# A minibinder at the central serine and sheet of LgrE

The most distinctive residue of this site is a serine, set in a tight turn between a strand and a helix. It belongs to the target, linear gramicidin dehydrogenase LgrE from Oligella, which was paired here with a 74-residue minibinder.

Target sequence: MYFPWKQFSAKNLRIHAIEYPGHGSRIQEALLSSPVELIEDIANNIIKHHQPNEHIALFGHSLGGGLVPYIAEKLQSLKPELSICLLIISGRGAFATSNSIADAQQINNDASLLHFLEKYEGIPNALLNHQEALDFFLPIIRNDVLLNSSLLSFTTKPKSTDIPLLVFAGRQDKNTSNQNLEAWHICSHQWLGVFFFEGGHFYLNEPSNIHAILSLIKKHLGSYQPTSNEHSI

Starting binder: SSDGPARILEIPDQSHLKILEGMLEAIDLMKANPGIPQSEQDEVMNFYRRFEGSQAIDEEELDYFFELLEKIRQ

Predicted complex (target, then binder):
Amino acid sequence: MYFPWKQFSAKNLRIHAIEYPGHGSRIQEALLSSPVELIEDIANNIIKHHQPNEHIALFGHSLGGGLVPYIAEKLQSLKPELSICLLIISGRGAFATSNSIADAQQINNDASLLHFLEKYEGIPNALLNHQEALDFFLPIIRNDVLLNSSLLSFTTKPKSTDIPLLVFAGRQDKNTSNQNLEAWHICSHQWLGVFFFEGGHFYLNEPSNIHAILSLIKKHLGSYQPTSNEHSI
Amino acid sequence: SSDGPARILEIPDQSHLKILEGMLEAIDLMKANPGIPQSEQDEVMNFYRRFEGSQAIDEEELDYFFELLEKIRQ
């Protein structure tokens, strides 16, 4: 994610976007359509690049929001000594509706994929206007849809954690409800609540919101307190 | 209570689609406004060719591209 948050950086707070296989600088790698494999790849990437004494906050929006609790669980399993001080889930309900779930057969060709996108996701206007890009990028888009649907069908819920959990959403985001956002509380014994900002699904890109979002994150980073008697093994 | 540095690690949504959308928008804007400086047009086409050719474009280069797109939108 390309946060326009550089103007809000503090000396002790840095923002870094994790890249998926087949995306961004990793475009030469094969796409992953399994949420288990993606969670493992992201967790291993985080561990490989972690600096000693660094505290981690995990932030995810939409699909990335759904991965946050699973990545946190995987990190705690692989390297329990990591300091994960805050989890932030943005623009995604805990148990997404079945209306956005597709199986491979429903989207097995370009026409059915485009129909699914039009009905449930929206199609980028730029893609609709450029036939030369269509054949190249539709397989990538199909993989992302299948990955999200596989995550929604994922039967193993993450264990509840002691890491503080904070949820953000756009007040006008039609893809979320207060009910499905509040349902995230079962994922953490340190539930910080749901906070709304003016805007739709992409409320977090609005300049007027960015300062408020970062201020709220910094507030909860500054108040992080591990529970007493925690053991490192 | 450690006062060490904190890092926000973003788990992205669909960065591939956002990049594609941005690059195709830039191309459409250049077609609609030939007055955009040729150096900026060349940069956009270079980014698009790298992206279409599955060449790596790192986070810093993508930040630069999106700044360029905002400039072209004016």
């Amino acid at each position: 994610m390309y946060f326009p948050w550089k103007q809000f950086s503090a000396k002790n707070l840095r923002i870094h976007a994790i890249e998926y296989p087949g995306h961004g600088s990793r475009i030469q790698e094969a796409l992953l359509s399994s949420p288990v494999e993606l969670i493992e790849d992201i967790a291993n990437n985080i561990i490989k690049h972690h600096q000693p004494n660094e505290h981690i906050a995990l932030f995810g929006h939409s699909l990335g929001g759904g991965l946050v609790p699973y990545i946190a669980e995987k990190l705690q399993s692989l390297k329990p000594e990591l300091s994960i001080c805050l989890l932030i889930i943005s623009g995604r309900g805990a148990f997404a509706t079945s209306n956005s779930i597709a199986d491979a057969q429903q989207i097995n060709n370009d026409a059915s994929l485009l129909h699914f996108l039009e009905k449930y996701e929206g199609i980028p206007n730029a893609l609709l206007n450029h036939q030369e890009a269509l054949d190249f990028f539709l397989p990538i888009i199909r993989n992302d849809v299948l990955l999200n649907s596989s995550l929604l069908s994922f039967t193993t819920k993450p264990k509840s954690t002691d890491i503080p959990l904070l949820v953000f959403a756009g007040r006008q985001d039609k893809n979320t409800s207060n009910q499905n956002l509040e349902a995230w509380h079962i994922c953490s014994h340190q539930w910080l609540g749901v906070f709304f900002f003016e805007g739709g699904h992409f409320y977090l890109n609005e300049p007027s919101n960015i300062h408020a979002i970062l201020s709220l994150i910094k507030k909860h980073l500054g108040s992080y307190q591990p529970t007493s008697n925690e053991h490192s093994i | 209570s450690s006062d060490g540095p904190a890092r926000i690690l973003e788990i992205p949504d669909q960065s591939h689609l956002k990049i594609l959308e941005g690059m195709l928008e830039a191309i459409d804007l250049m077609k609609a406004n030939p007055g955009i400086p040729q150096s900026e047009q060349d940069e956009v086409m270079n980014f698009y060719r790298r992206f279409e050719g599955s060449q790596a474009i790192d986070e810093e280069e993508l930040d630069y591209f999106f700044e360029l797109l905002e400039k072209i939108r004016q």

All structures and binding effects described here were predicted by computation rather than measured.

In the starting model, binder residues 6 to 11 ran as a strand between target strands 13–18 and 55–61. The following loop passed the serine, target S62, and the binder's first helix lay against target residues between P124 and I141. Each design was made from the template, meaning the best design up to that point, and all replacements were in the binder.

## The strand and the helices beyond it

The first design was I8Y+E21F. Binder I8 had packed against target L13, I15 and I217, and binder E21 against target P124. With both replacements applied, binding was presumably reduced. No reliable pose emerged, so neither can be blamed alone, although a tyrosine may be too bulky for that aliphatic cluster.

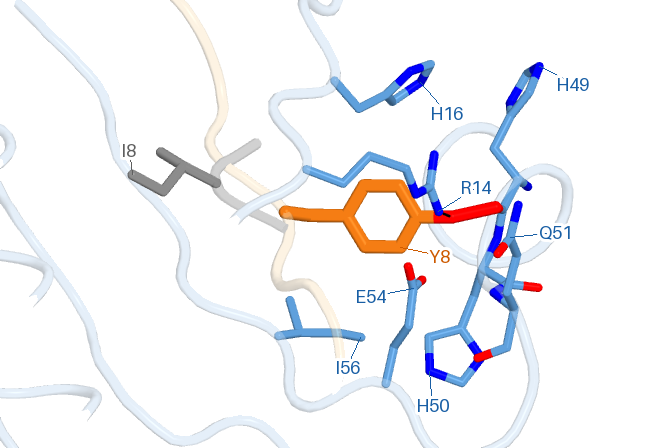
I8Y near target R14, H16 and I56, with the old side chain in gray, the new one in orange and target residues in blue. These views use one predicted model apiece and draw its polar contacts as dashes; the description keeps to bonds found in a majority of the models.

L9I+I11S altered the same strand, where L9 had touched target H16, I46, I56 and L58, and I11 had sat among target I18, Y20, I42, G64, L67 and I71. The change decreased predicted affinity, and the binder could not be placed with confidence. I suspect serine was too small and polar for so greasy a pocket, but it was not tested alone.

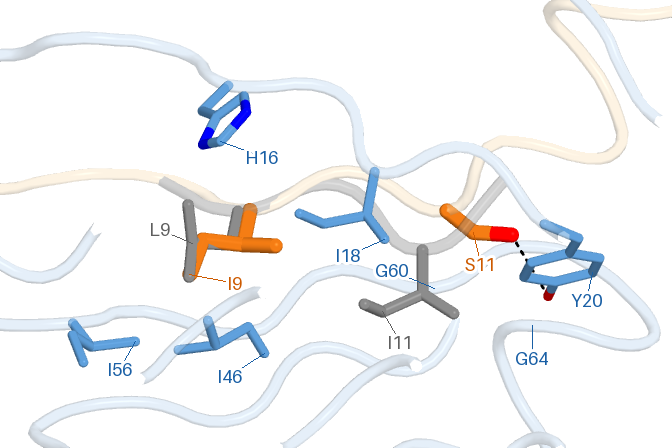
L9I and I11S with target H16, I18, Y20, I46 and I56.

In S15N+F51Y, the old serine had only grazed target Y2 and H23, while the phenylalanine had rested on target F137. Introducing the pair left predicted affinity essentially unchanged, and the template stayed. Binder N15 brushed target D144, and Y51 kept the contact with target F137, as one might expect when the ring is preserved.

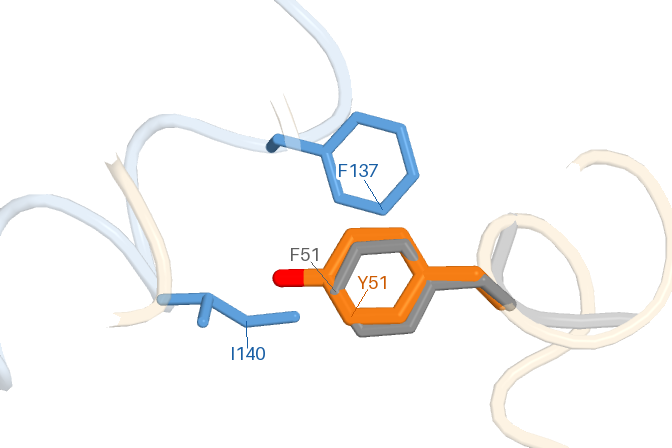
F51Y beside target F137 and I140, with the old binder laid onto the new pose.

I8D put an acid in place of the isoleucine that had met target L13, I15 and I217. This design was expected to bind more weakly than the template. There was no dependable pose to inspect, but burying a carboxylate among hydrocarbon side chains is usually costly.

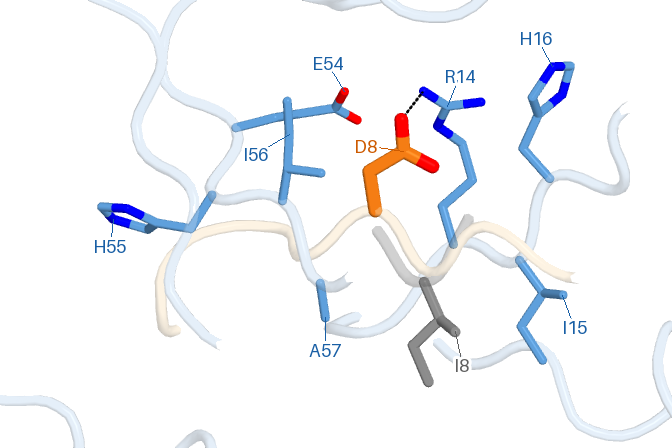
I8D with target R14, I15, H16 and I56.

## The loops and their neighbours

D13Y+S54K changed two loops. Binder D13 had lain against target S62, and the backbone of binder S54 had hydrogen-bonded to target Q28. Judged against the template, the modelled hold was firmer, and this design became the template.

Binder Y13 now reached target L63, E121, D144 and N148 as well as S62, and hydrogen-bonded to E121. Binder K54 kept the backbone bond and added packing against target I27 and F136. Exchanging an acid for a neutral ring near target E121 and D144 plausibly relieved repulsion and filled space, though the lysine may share the credit.

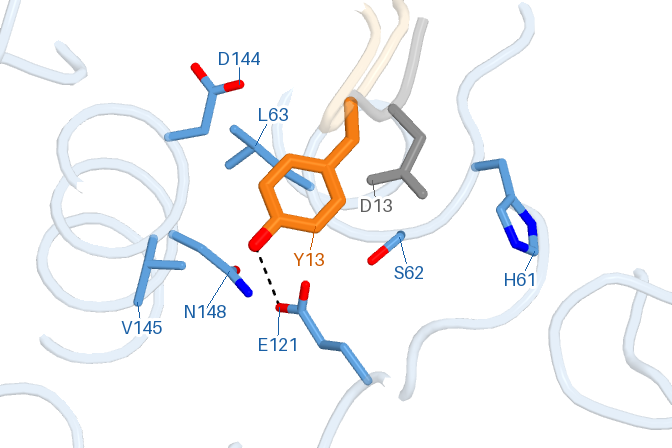
D13Y among target S62, L63, E121, D144 and N148.

A6I enlarged the strand's first residue, whose backbone had paired with target N12 and R14. The replacement was predicted to disfavor binding. Binder I6 kept the pairing and reached target L13 and L221, but binder Y13 lost its packing and hydrogen bond with target E121. That distant loss may have outweighed the local gain.

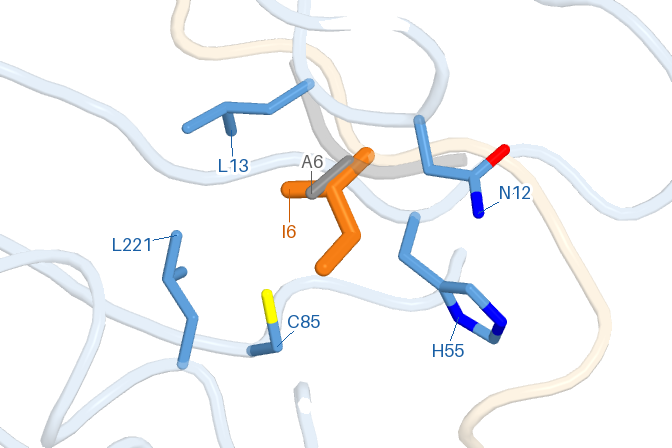
A6I with target N12, L13, H55 and L221.

L17W replaced a first-helix leucine that had touched target L127 and I141. With tryptophan there, binding was presumably reduced. The ring kept those partners and added target P124, but binder L20 left target A133, and binder I57 and E59 lost hydrogen bonds to the target. The extra bulk probably shifted how the binder sat.

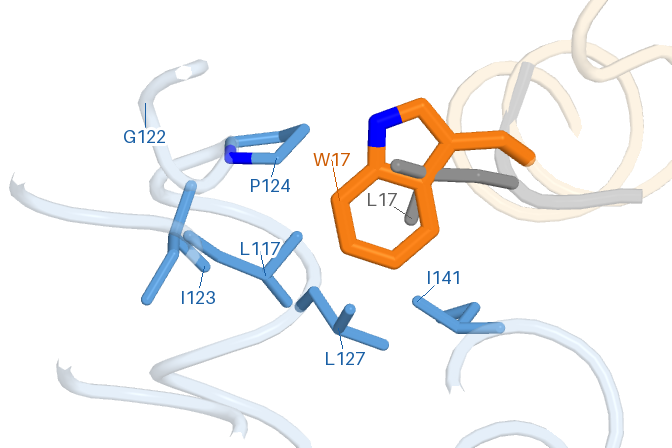
L17W against target P124, L127 and I141.

L9V+K31A shortened both the leucine lying among target H16, I18, I46, I56 and L58 and a lysine with no regular partner. The change did not appreciably alter computed affinity and was not carried forward. Binder V9 still met target I18, I46 and L58, which suggests that a smaller aliphatic group could do much the same job.

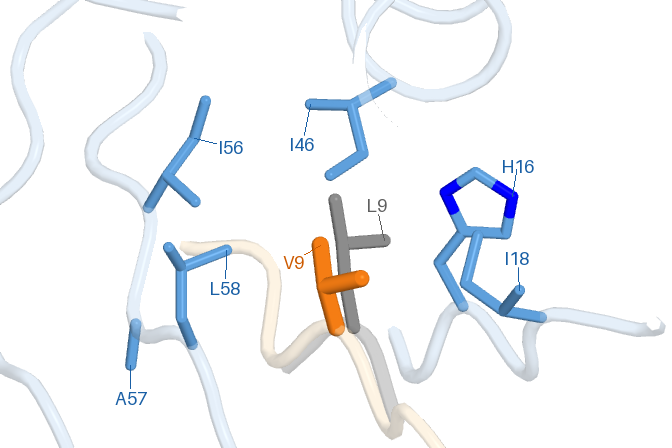
L9V among target H16, I18, I46, I56 and L58.

In A6I+E21L, the alanine had offered backbone pairing with target N12 and R14, and the glutamate had leaned on target P124. Introducing both left predicted affinity about level, so the template stood. Binder I6 touched target L13, H55 and L221, while L21 spanned target P124 and L127. Since A6I alone had fared worse, the leucine apparently compensated, perhaps through its added hydrophobic contact. Binder Y13 also kept its bond to target E121.

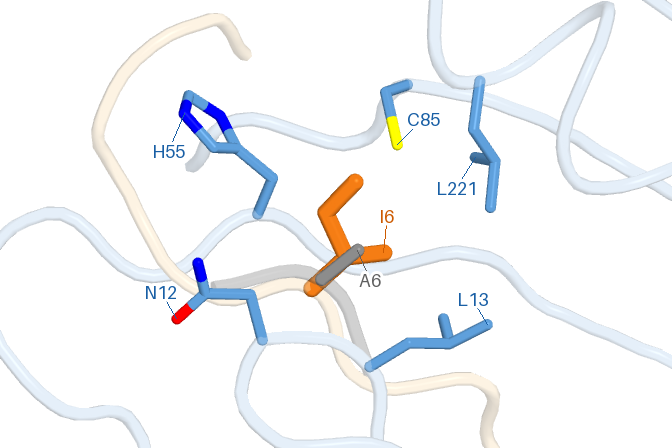
A6I beside target L13, H55 and L221.

A6V+K18E replaced the same alanine along with a lysine that had skimmed target Y2 and F202. The design was expected to show weaker binding than the template. Binder V6 reached target L13 and L221, E18 made only glancing contact, and Y13 again parted from target E121. Either that loss or the charge reversal could have been responsible.

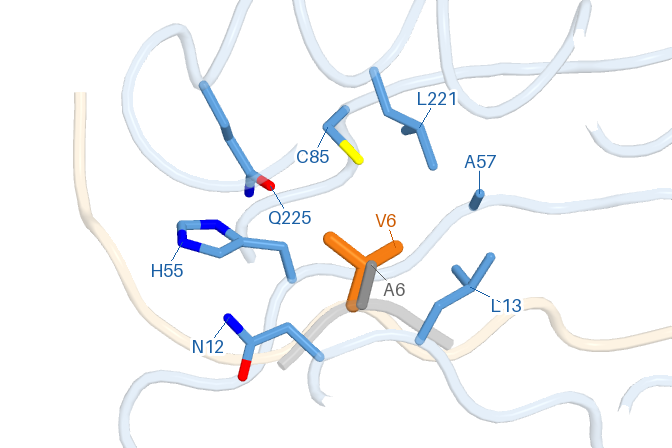
A6V with target N12, L13, H55 and L221.

## The helical face

E52I replaced a second-helix glutamate that had hardly reached target F136 and F137. Compared with the template, the predicted grip was far firmer, and this design took its place. Binder I52 packed against target E132 and F136, while L17 traded target L127 and I141 for P124 and F137. The likely explanation is that isoleucine covered an aromatic surface and removed a negative charge from the vicinity of target E132.

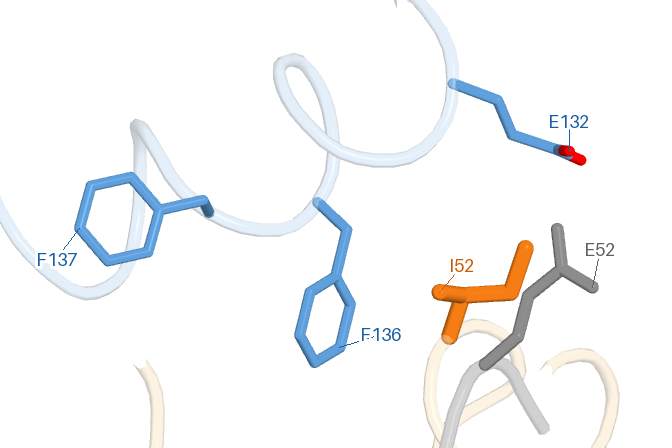
E52I facing target E132, F136 and F137.

I27T+I57Y changed two isoleucines that had lightly touched target H130 and S25, respectively. Together they disfavored binding in the prediction. Binder Y57 lay on target G24, but T27 had no lasting contact, and its neighbour D28 lost a hydrogen bond to target H130. The end of the first helix may have loosened, though the two effects were not separated.

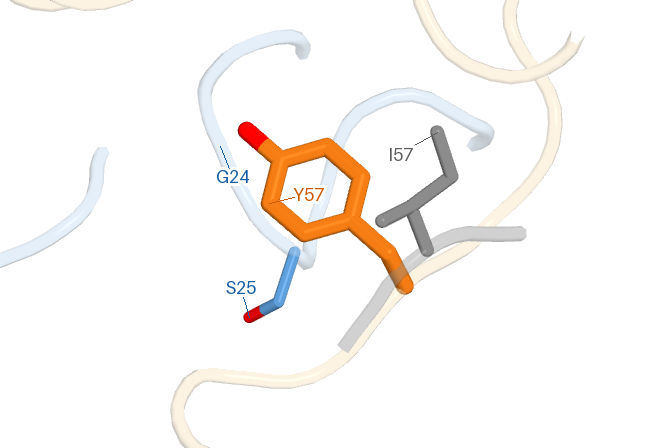
I57Y next to target G24 and S25.

## The amino terminus and the start of the first helix

A6S added a hydroxyl to an alanine that, in this template, only brushed target N12 and H55. With it applied, binding was presumably maintained, and the template was kept. The serine made the same faint contacts and apparently found no useful partner.

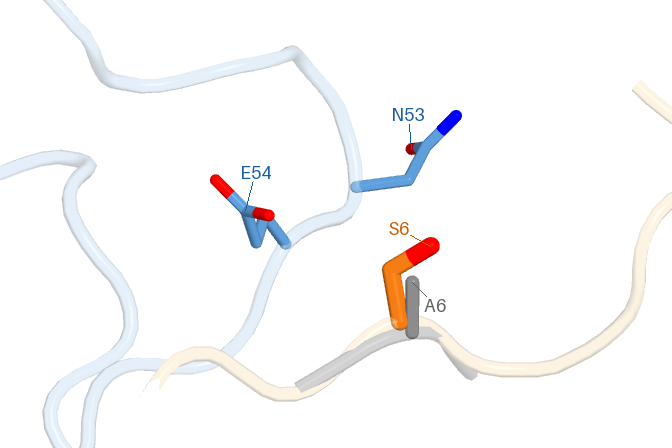
A6S near target N53 and E54.

A6I+H16T replaced that lightly engaged alanine together with binder H16, which had packed against target H23 and I140 and hydrogen-bonded to the backbone of target G24. The change greatly increased predicted affinity, giving a new template.

Binder T16 kept the bond to target G24, formed one to target H23 and touched target F136. Binder I6 paired with target N12 and R14 and packed against L13 and L221. A compact hydroxyl-bearing residue may suit position 16 better than an imidazole. It is tempting to credit the threonine, but it was never tested alone, and A6I had been isolated only on an earlier template.

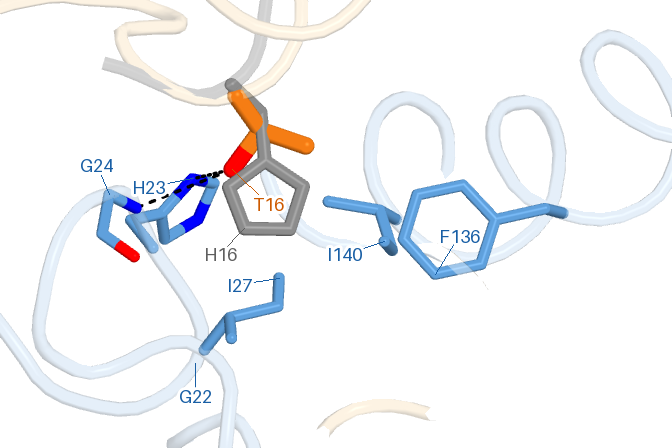
H16T among target H23, G24, F136 and I140.

S1M replaced the terminal serine, which had just reached target G222. Introducing it left computed affinity about the same, and it was not retained. The methionine lay against target L221 and Y224, but these added contacts brought no evident benefit.

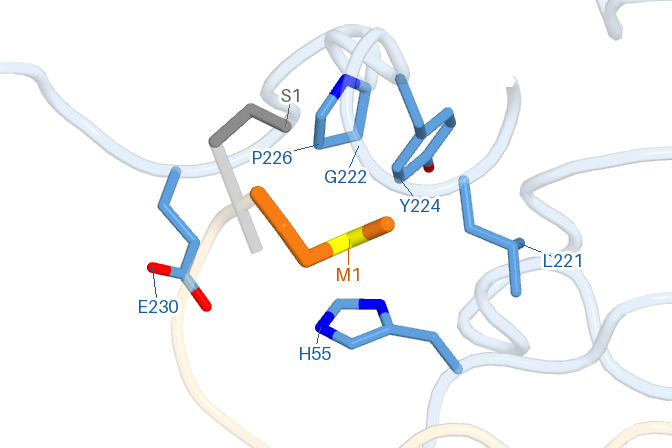
S1M with target L221, G222 and Y224.

## The whole interface

The best design carried A6I+D13Y+H16T+E52I+S54K. It was predicted to bind far better than the start, and its interface was modelled with confidence.

Final binder: SSDGPIRILEIPYQSTLKILEGMLEAIDLMKANPGIPQSEQDEVMNFYRRFIGKQAIDEEELDYFFELLEKIRQ

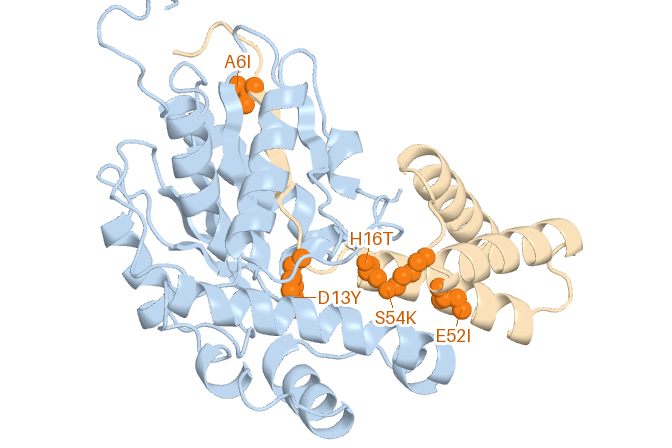
The final complex, with the target in pale blue, the binder in pale orange and side chains that differ from the start as orange spheres.

The predictions favor a binder strand paired with the target on both edges and carrying aliphatic side chains: isoleucine at 8 and 11, and leucine or valine at 9. Isoleucine at 6 depended on its company. Near target S62 they favor binder Y13, introduced with K54 and hydrogen-bonded to target E121. On the helical face they favor threonine at 16, introduced with I6, leucine at 17, a ring at 51 and, most clearly, hydrophobic isoleucine at 52 against target F136.

They argue against an acid at binder position 8 or 52 and tryptophan at 17. With less certainty, because the replacements came in pairs, they also argue against tyrosine at 8, serine at 11 and an acid at 13. Added local packing was generally a poor trade in these models when it cost hydrogen bonds elsewhere.